# Side-chain swaps in a nanobody against a phage tail terminator protein

The nanobody covers a surface of strands and adjoining loops on a phage tail terminator protein from Lactobacillaceae, where aromatic and aliphatic side chains lie among polar and acidic ones.

Target sequence: MDFPERLVAEIRKLNLPIKTRIGNVGTDESAGFYPMPGGQVITEFMDGMKEQQLNYEYVIKSKDQDKAGDQLWAVSNFIEELDEIPSLDGSYDFEEITITSKPAQSQADEQGFFYWVVDFSAQIITYKKK

Starting nanobody: EVQLLESGGGEVQPGGSLRLSCAASGFTVRDSAMSWYRQAPGKQREWVSVIAISGMTNYAESVKGRFTISRDNAKNTLYLQMSSLRAEDTAVYYCAKLGFEGLELDVYWGQGTLVTVKP

Co-folded model of the target and the binder:
Amino acid sequence: MDFPERLVAEIRKLNLPIKTRIGNVGTDESAGFYPMPGGQVITEFMDGMKEQQLNYEYVIKSKDQDKAGDQLWAVSNFIEELDEIPSLDGSYDFEEITITSKPAQSQADEQGFFYWVVDFSAQIITYKKK
Amino acid sequence: EVQLLESGGGEVQPGGSLRLSCAASGFTVRDSAMSWYRQAPGKQREWVSVIAISGMTNYAESVKGRFTISRDNAKNTLYLQMSSLRAEDTAVYYCAKLGFEGLELDVYWGQGTLVTVKP
Repeated sequence: MDFPERLVAEIRKLNLPIKTRIGNVGTDESAGFYPMPGGQVITEFMDGMKEQQLNYEYVIKSKDQDKAGDQLWAVSNFIEELDEIPSLDGSYDFEEITITSKPAQSQADEQGFFYWVVDFSAQIITYKKK
Repeated sequence: EVQLLESGGGEVQPGGSLRLSCAASGFTVRDSAMSWYRQAPGKQREWVSVIAISGMTNYAESVKGRFTISRDNAKNTLYLQMSSLRAEDTAVYYCAKLGFEGLELDVYWGQGTLVTVKP
């Protein structure tokens, strides 16, 4: 199921100052998003088709609060408005993205990094095969 | 290299409490989603709790209200505070670093710590 790769490709079209990756943040300035456990199957059909909610968190780690905040709001606004994120291999159909926690600055660490975060869920339909 | 070392397991009476610890090395706990899983004898490993990079927490329904996940970023350590323990909580508990390269959840596991709740 190639939804994260398709989503990161859409976000990268914004050409933002910190390149977006799939995964955790690194030891230095970085940005990415990752899936969270605890998602829900909304509907399961006898043929193995599922409507499900997948949870994600997008994180920017940076010492530059303005750059990180600006980028996070841009990402948040962009993904909330996406109508289509088509799969390249037919493994899912996209329904919508919902922002589940508005952009906020999280706590700074001992090294002076601030963490800007937004939580979102994706409603998608997946098909029995993978 | 990622290493996760669990401790704090043991025998406990029903209604008792335990605190599990997971000392992490080879990565910074603050920079990863961290999770606890458990595996009872003869069962599949199941998710228990997660703490996101943001600090937001979530729990499996079977443990909600009884277990609390936390981290100490200065000590690079993950914790699971377990209270009101029941016989069905008996399992090997695993600390996990969640990796997310590509489409699949890539989990780095600790060796586990046994929690036994006497019937």

All structures and outcomes here are computed, and none has been checked by experiment. Numbering is sequential along each chain. Each step alters the working design, the best variant so far.

## Step 1: Tyrosine in place of Ala33, arginine in place of Ser54

Problem: Ala33 in CDR1 touches target Tyr34, while Ser54 in CDR2 hydrogen-bonds to target Glu57 and touches Val117. How do tyrosine and arginine fare?

Solution: The pair is predicted to be strongly deleterious and is dropped. No reliable pose emerges. Crowding is plausible, but neither swap can be singled out.

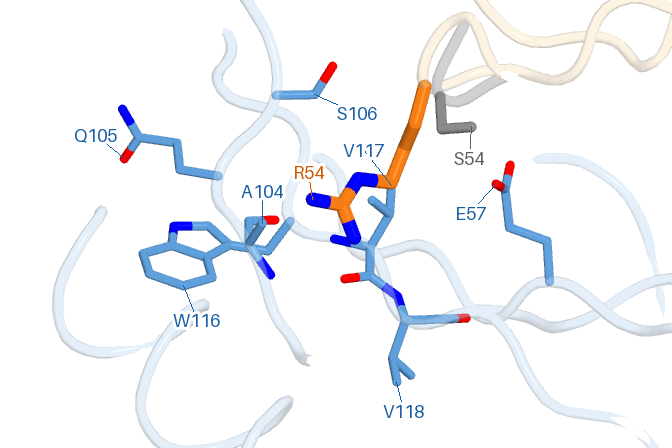
Arginine (orange) in place of Ser54 (gray), laid onto the earlier pose, with target residues including Glu57 and Val117 in blue. Here and below, any dashes link polar atoms that lie close in one sampled model; a bond that most other predictions lack is treated as absent in the text.

## Step 2: Leucine in place of Ala33

Problem: Ala33 offers target Tyr34 a methyl group. What does leucine do here?

Solution: By the model, binding becomes far more likely, and leucine is kept. It reaches target Met36 as well as Tyr34, probably filling a hydrophobic gap. The pose shifts: binder Ser54 gains a hydrogen bond to target Asp119, while binder Asp31 loses its salt bridge to target Lys61.

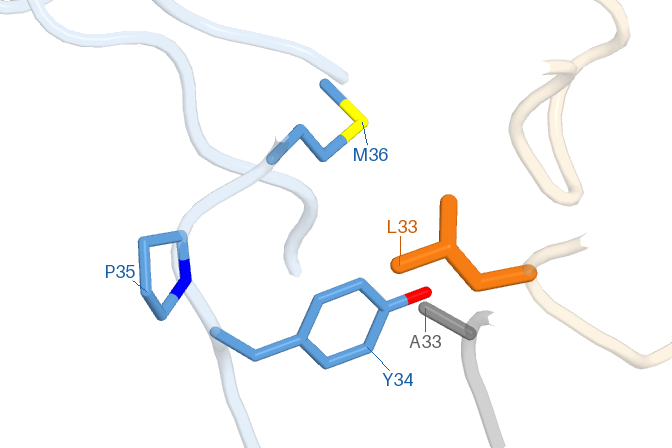
Leucine in place of Ala33, with target Tyr34, Pro35 and Met36.

## Step 3: Glutamate in place of Gly102

Problem: Gly102 in CDR3 grazes target Ile22 and Gly23. What follows a swap to glutamate?

Solution: The model makes this variant much less likely to bind, so glycine stays. Glutamate finds no lasting partner, and a shifted pose separates binder Leu33 from target Met36. The loop may need glycine's small size or flexibility.

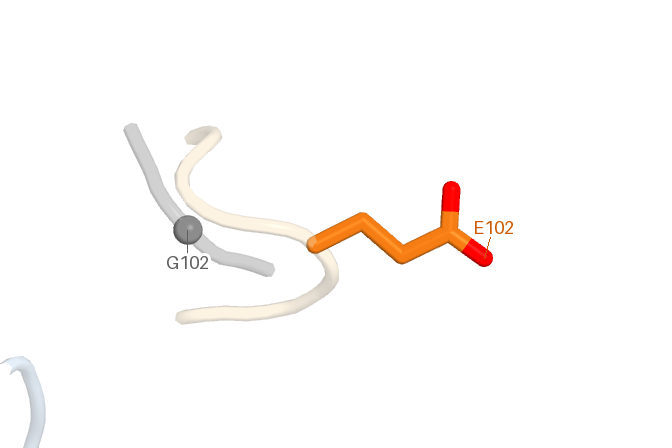
Glutamate in place of Gly102, with the earlier binder laid onto the new pose.

## Step 4: Serine in place of Arg30

Problem: Arg30 in CDR1 hydrogen-bonds to the backbone of target Gln107. How does serine compare?

Solution: Serine is predicted to be strongly deleterious and is set aside. Probably too short to reach that loop, it makes no stable contact. Binder Phe100 also loses a backbone hydrogen bond with target Asn24.

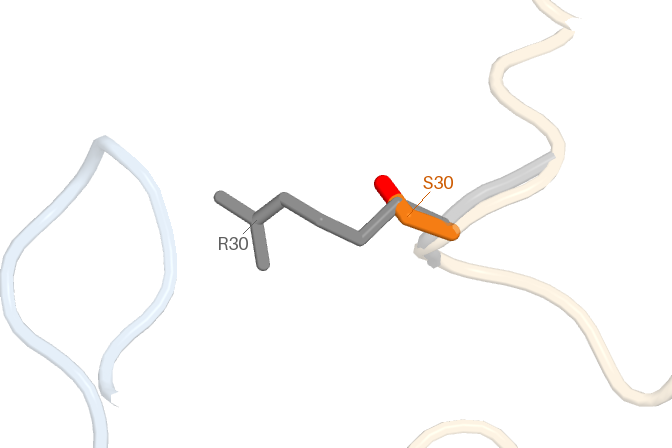
Serine in place of Arg30, with the earlier binder laid onto the new pose.

## Step 5: Glutamate in place of Asp31, asparagine in place of Val50

Problem: Asp31 in CDR1 rests on target Tyr115, near the like-charged Asp109, and Val50 in CDR2 meets target Pro37. What do these swaps change?

Solution: Binding is less likely, by the model, and neither is kept. Both new residues retain the old neighbors, but binder Asn58 loses its hydrogen bond to target Gly38. A polar amide may suit the proline poorly, and glutamate presumably preserves the repulsion.

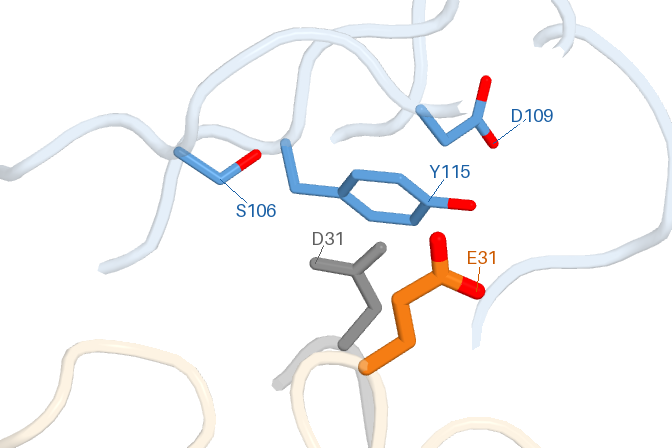
Glutamate in place of Asp31, with target Ser106, Asp109 and Tyr115.

## Step 6: Valine in place of Leu98, histidine in place of Leu103

Problem: In CDR3, Leu98 lies against target Pro37, and Leu103 against target Pro4 and Ile22. What happens when both change?

Solution: The predicted effect is strongly deleterious, so both leucines remain. The model cannot place the binder with confidence. Shortening one side chain and making the other polar may erode hydrophobic packing.

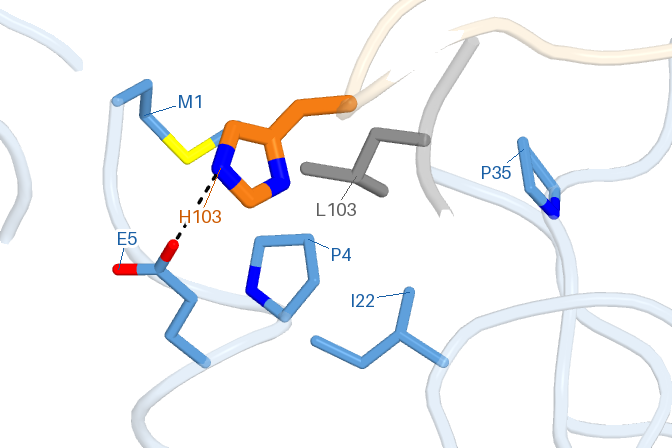
Histidine in place of Leu103, with target residues including Pro4, Ile22 and Pro35.

## Step 7: Leucine in place of Thr28

Problem: Thr28 in CDR1 has no consistent target contact. Does leucine make a difference?

Solution: The swap is predicted to be beneficial and joins the working design. Leucine brushes target Asp109, and binder Met56 gains contact with target Thr100. These small changes do not clearly explain the gain.

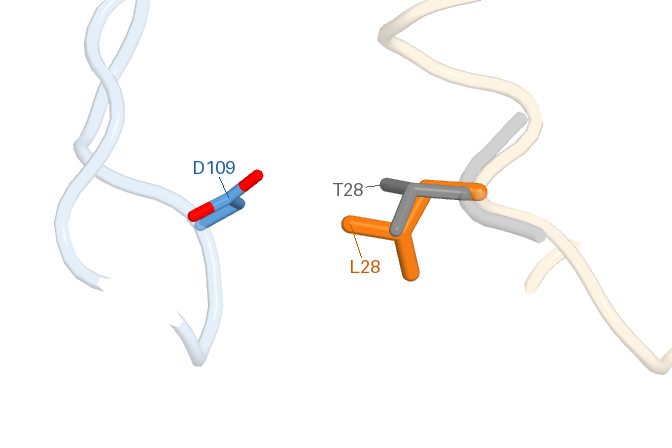
Leucine in place of Thr28, with target Asp109.

## Step 8: Isoleucine in place of Ser54, threonine in place of Phe100

Problem: Binder Ser54 hydrogen-bonds to target Glu57 and Asp119. Phe100 in CDR3 covers target Tyr34 and Pro35, its backbone bonding to Asn24. How does the new pair fare?

Solution: By the model, it is far less likely to bind, and is discarded. In a shifted pose, isoleucine touches target Ser106, Tyr115 and Val117 without serine's hydrogen bonds, while threonine keeps Tyr34 but loses Pro35. Either loss could matter.

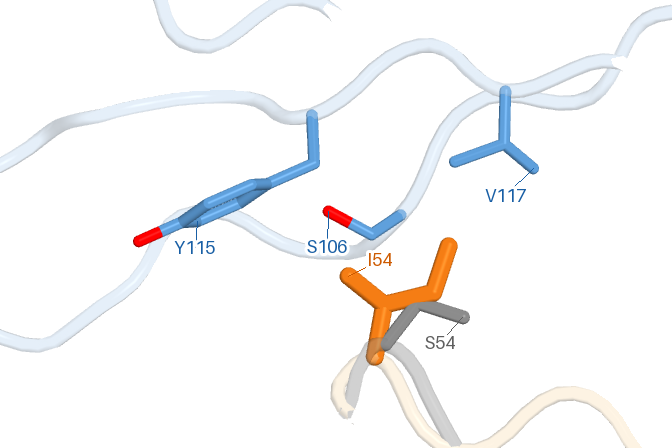
Isoleucine in place of Ser54 near target Ser106, Tyr115 and Val117, with the earlier binder laid onto the new pose.

## Step 9: Asparagine in place of Ser54, tyrosine in place of Met56

Problem: In CDR2, Ser54 bridges target Glu57 and Asp119, and Met56 leans on target Thr100 and Asp119. What do an amide and a ring bring?

Solution: Together they are predicted to be strongly deleterious, and neither is retained. Asparagine bonds to target Ser101 instead of the acids, and tyrosine only skims the surface. The bulkier pair may unseat CDR2.

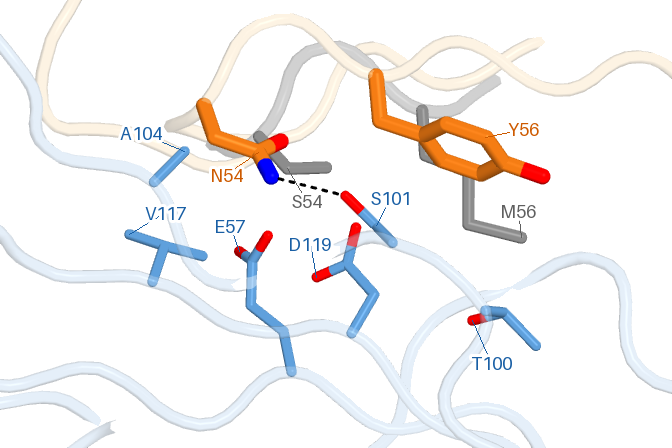
Asparagine in place of Ser54 and tyrosine in place of Met56, with target residues including Glu57, Ser101 and Asp119.

## Step 10: Leucine in place of Gly102

Problem: Binder Gly102 lightly touches target Ile22 and Gly23. What about a hydrophobic side chain here?

Solution: Binding becomes much less likely, by the model, and glycine remains. Leucine makes no lasting contact, and the pose moves. Since glutamate behaves similarly, the difficulty probably lies in size or backbone shape more than charge.

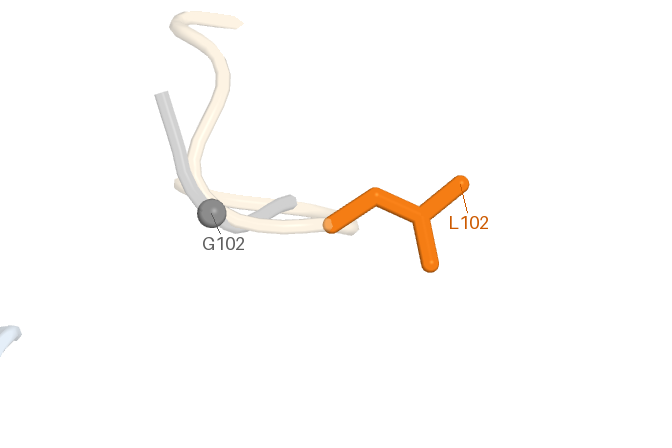
Leucine in place of Gly102, with the earlier binder laid onto the new pose.

## Step 11: Isoleucine in place of Leu33

Problem: Binder Leu33 sits against target Tyr34 and Met36. How does its isomer compare?

Solution: Isoleucine is predicted to be strongly deleterious, so leucine stays. It touches the same residues, though binder Met56 loses target Thr100. The contacts hardly explain so large an effect; branching nearer the backbone may fit poorly.

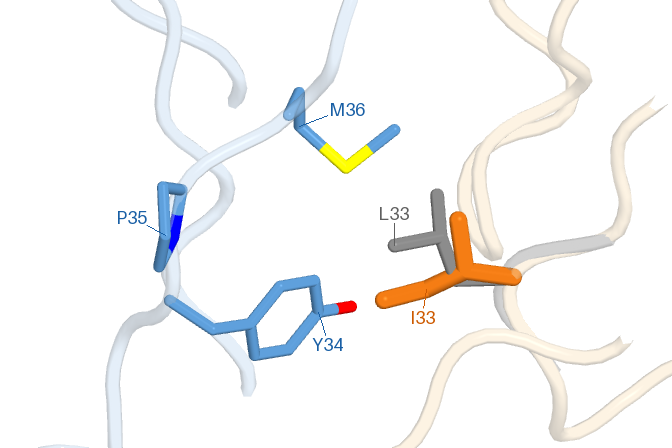
Isoleucine in place of Leu33, with target Tyr34, Pro35 and Met36.

## Step 12: Valine in place of Phe100

Problem: Binder Phe100 contacts target Tyr34 and Pro35 and bonds through its backbone to Asn24. What does valine do?

Solution: The variant is far less likely to bind, by the model, and is dropped. The pose shifts, leaving valine just grazing target Gly23 and Asn24. The ring probably supplies packing that also positions the backbone.

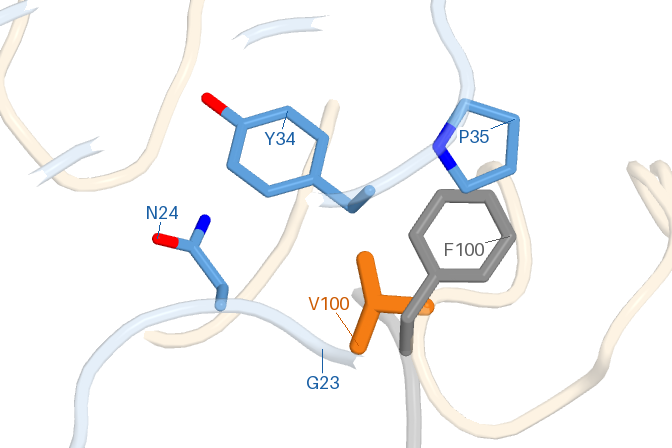
Valine in place of Phe100, with target Gly23, Asn24, Tyr34 and Pro35.

## Step 13: Arginine in place of Ile53

Problem: Ile53 in CDR2 nestles against target Glu57, Val59 and Val117. How does arginine fare there?

Solution: A strongly deleterious effect is predicted, and isoleucine stays. Arginine keeps those contacts and adds hydrogen bonds to target Asn24 and Tyr34, but binder Ser54 loses one to target Glu57, and binder Phe100 one to Asn24. A long, charged group beside the valines may disturb its neighbors.

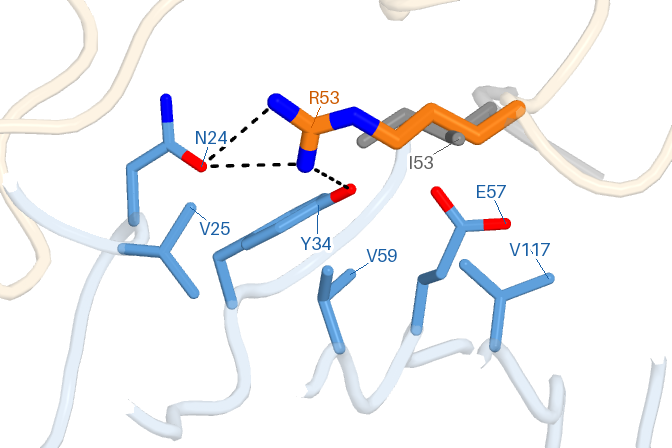
Arginine in place of Ile53, with target residues including Asn24, Tyr34, Glu57 and Val59.

## Step 14: Aspartate in place of Asn58

Problem: Asn58 in CDR2 hydrogen-bonds to the backbone of target Gly38. What follows from a similarly shaped acid?

Solution: The model rates binding far less likely, so asparagine is retained. No dependable pose is found. Aspartate lacks the amide's hydrogen-bond donor, which this contact may require.

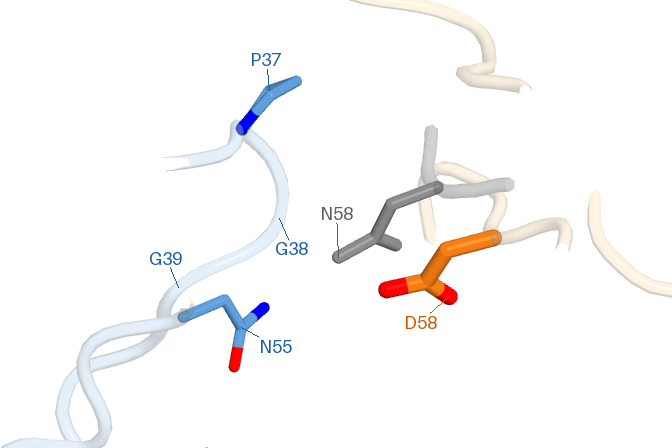
Aspartate in place of Asn58, with target Pro37, Gly38, Gly39 and Asn55.

## Step 15: Isoleucine in place of Asp31, aspartate in place of Gly99

Problem: Binder Asp31 touches target Tyr115 near Asp109, and Gly99 in CDR3 just reaches target Asn24. What results from removing one acid and adding another?

Solution: The pair is predicted to be strongly beneficial, and both are kept. Isoleucine holds Tyr115 without a like charge beside Asp109, aspartate hydrogen-bonds to Asn24, and binder Leu103 gains target Pro35. Reduced repulsion and the new bond may both help, but their shares are unknown.

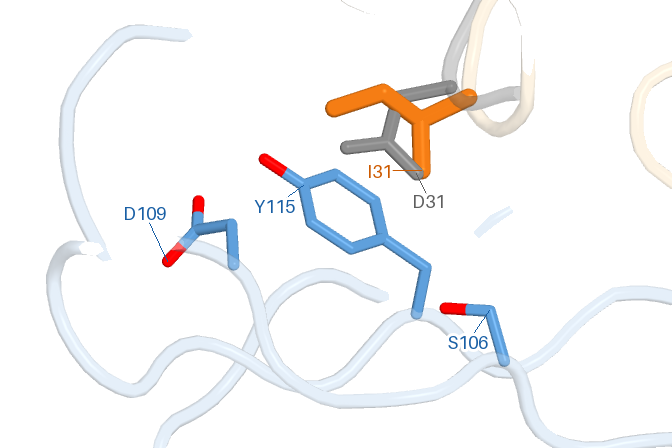
Isoleucine in place of Asp31, with target Ser106, Asp109 and Tyr115.

## What this target wants from a binder

The best design carries Leu28, Ile31, Leu33 and Asp99 and is, by the model, far more likely to bind than the start.

Final nanobody: EVQLLESGGGEVQPGGSLRLSCAASGFLVRISLMSWYRQAPGKQREWVSVIAISGMTNYAESVKGRFTISRDNAKNTLYLQMSSLRAEDTAVYYCAKLDFEGLELDVYWGQGTLVTVKP

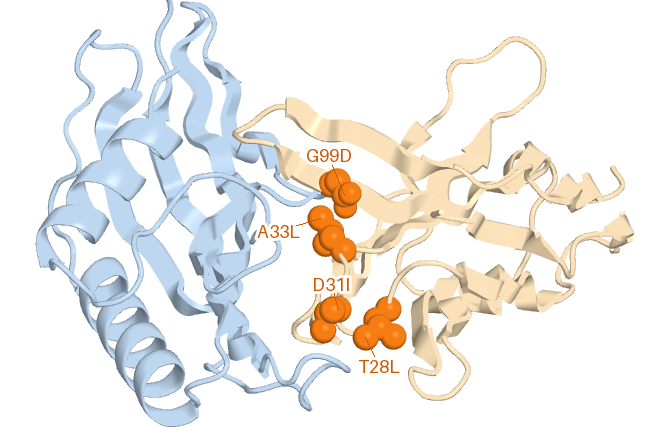
The final complex, with the target pale blue, the binder pale orange and side chains that differ from the start as orange spheres.

The predictions favor a hydrophobic center: binder Leu33 and Phe100 over target Tyr34 to Met36, and binder Ile53 against target Val59 and Val117. Paired swaps also suggest keeping binder Val50, Met56, Leu98 and Leu103 nonpolar.

Around this center, they favor hydrogen bonds from binder Arg30 and Asn58 to the target backbone, plus leucine at binder position 28. With less certainty, they favor binder Ser54 between target Glu57 and Asp119, binder Asp99 beside target Asn24, and an uncharged binder residue 31 near target Asp109.

They disfavor bulk at binder position 102, short side chains at 30 and 100, isoleucine at 33, arginine at 53 and an acid at 58.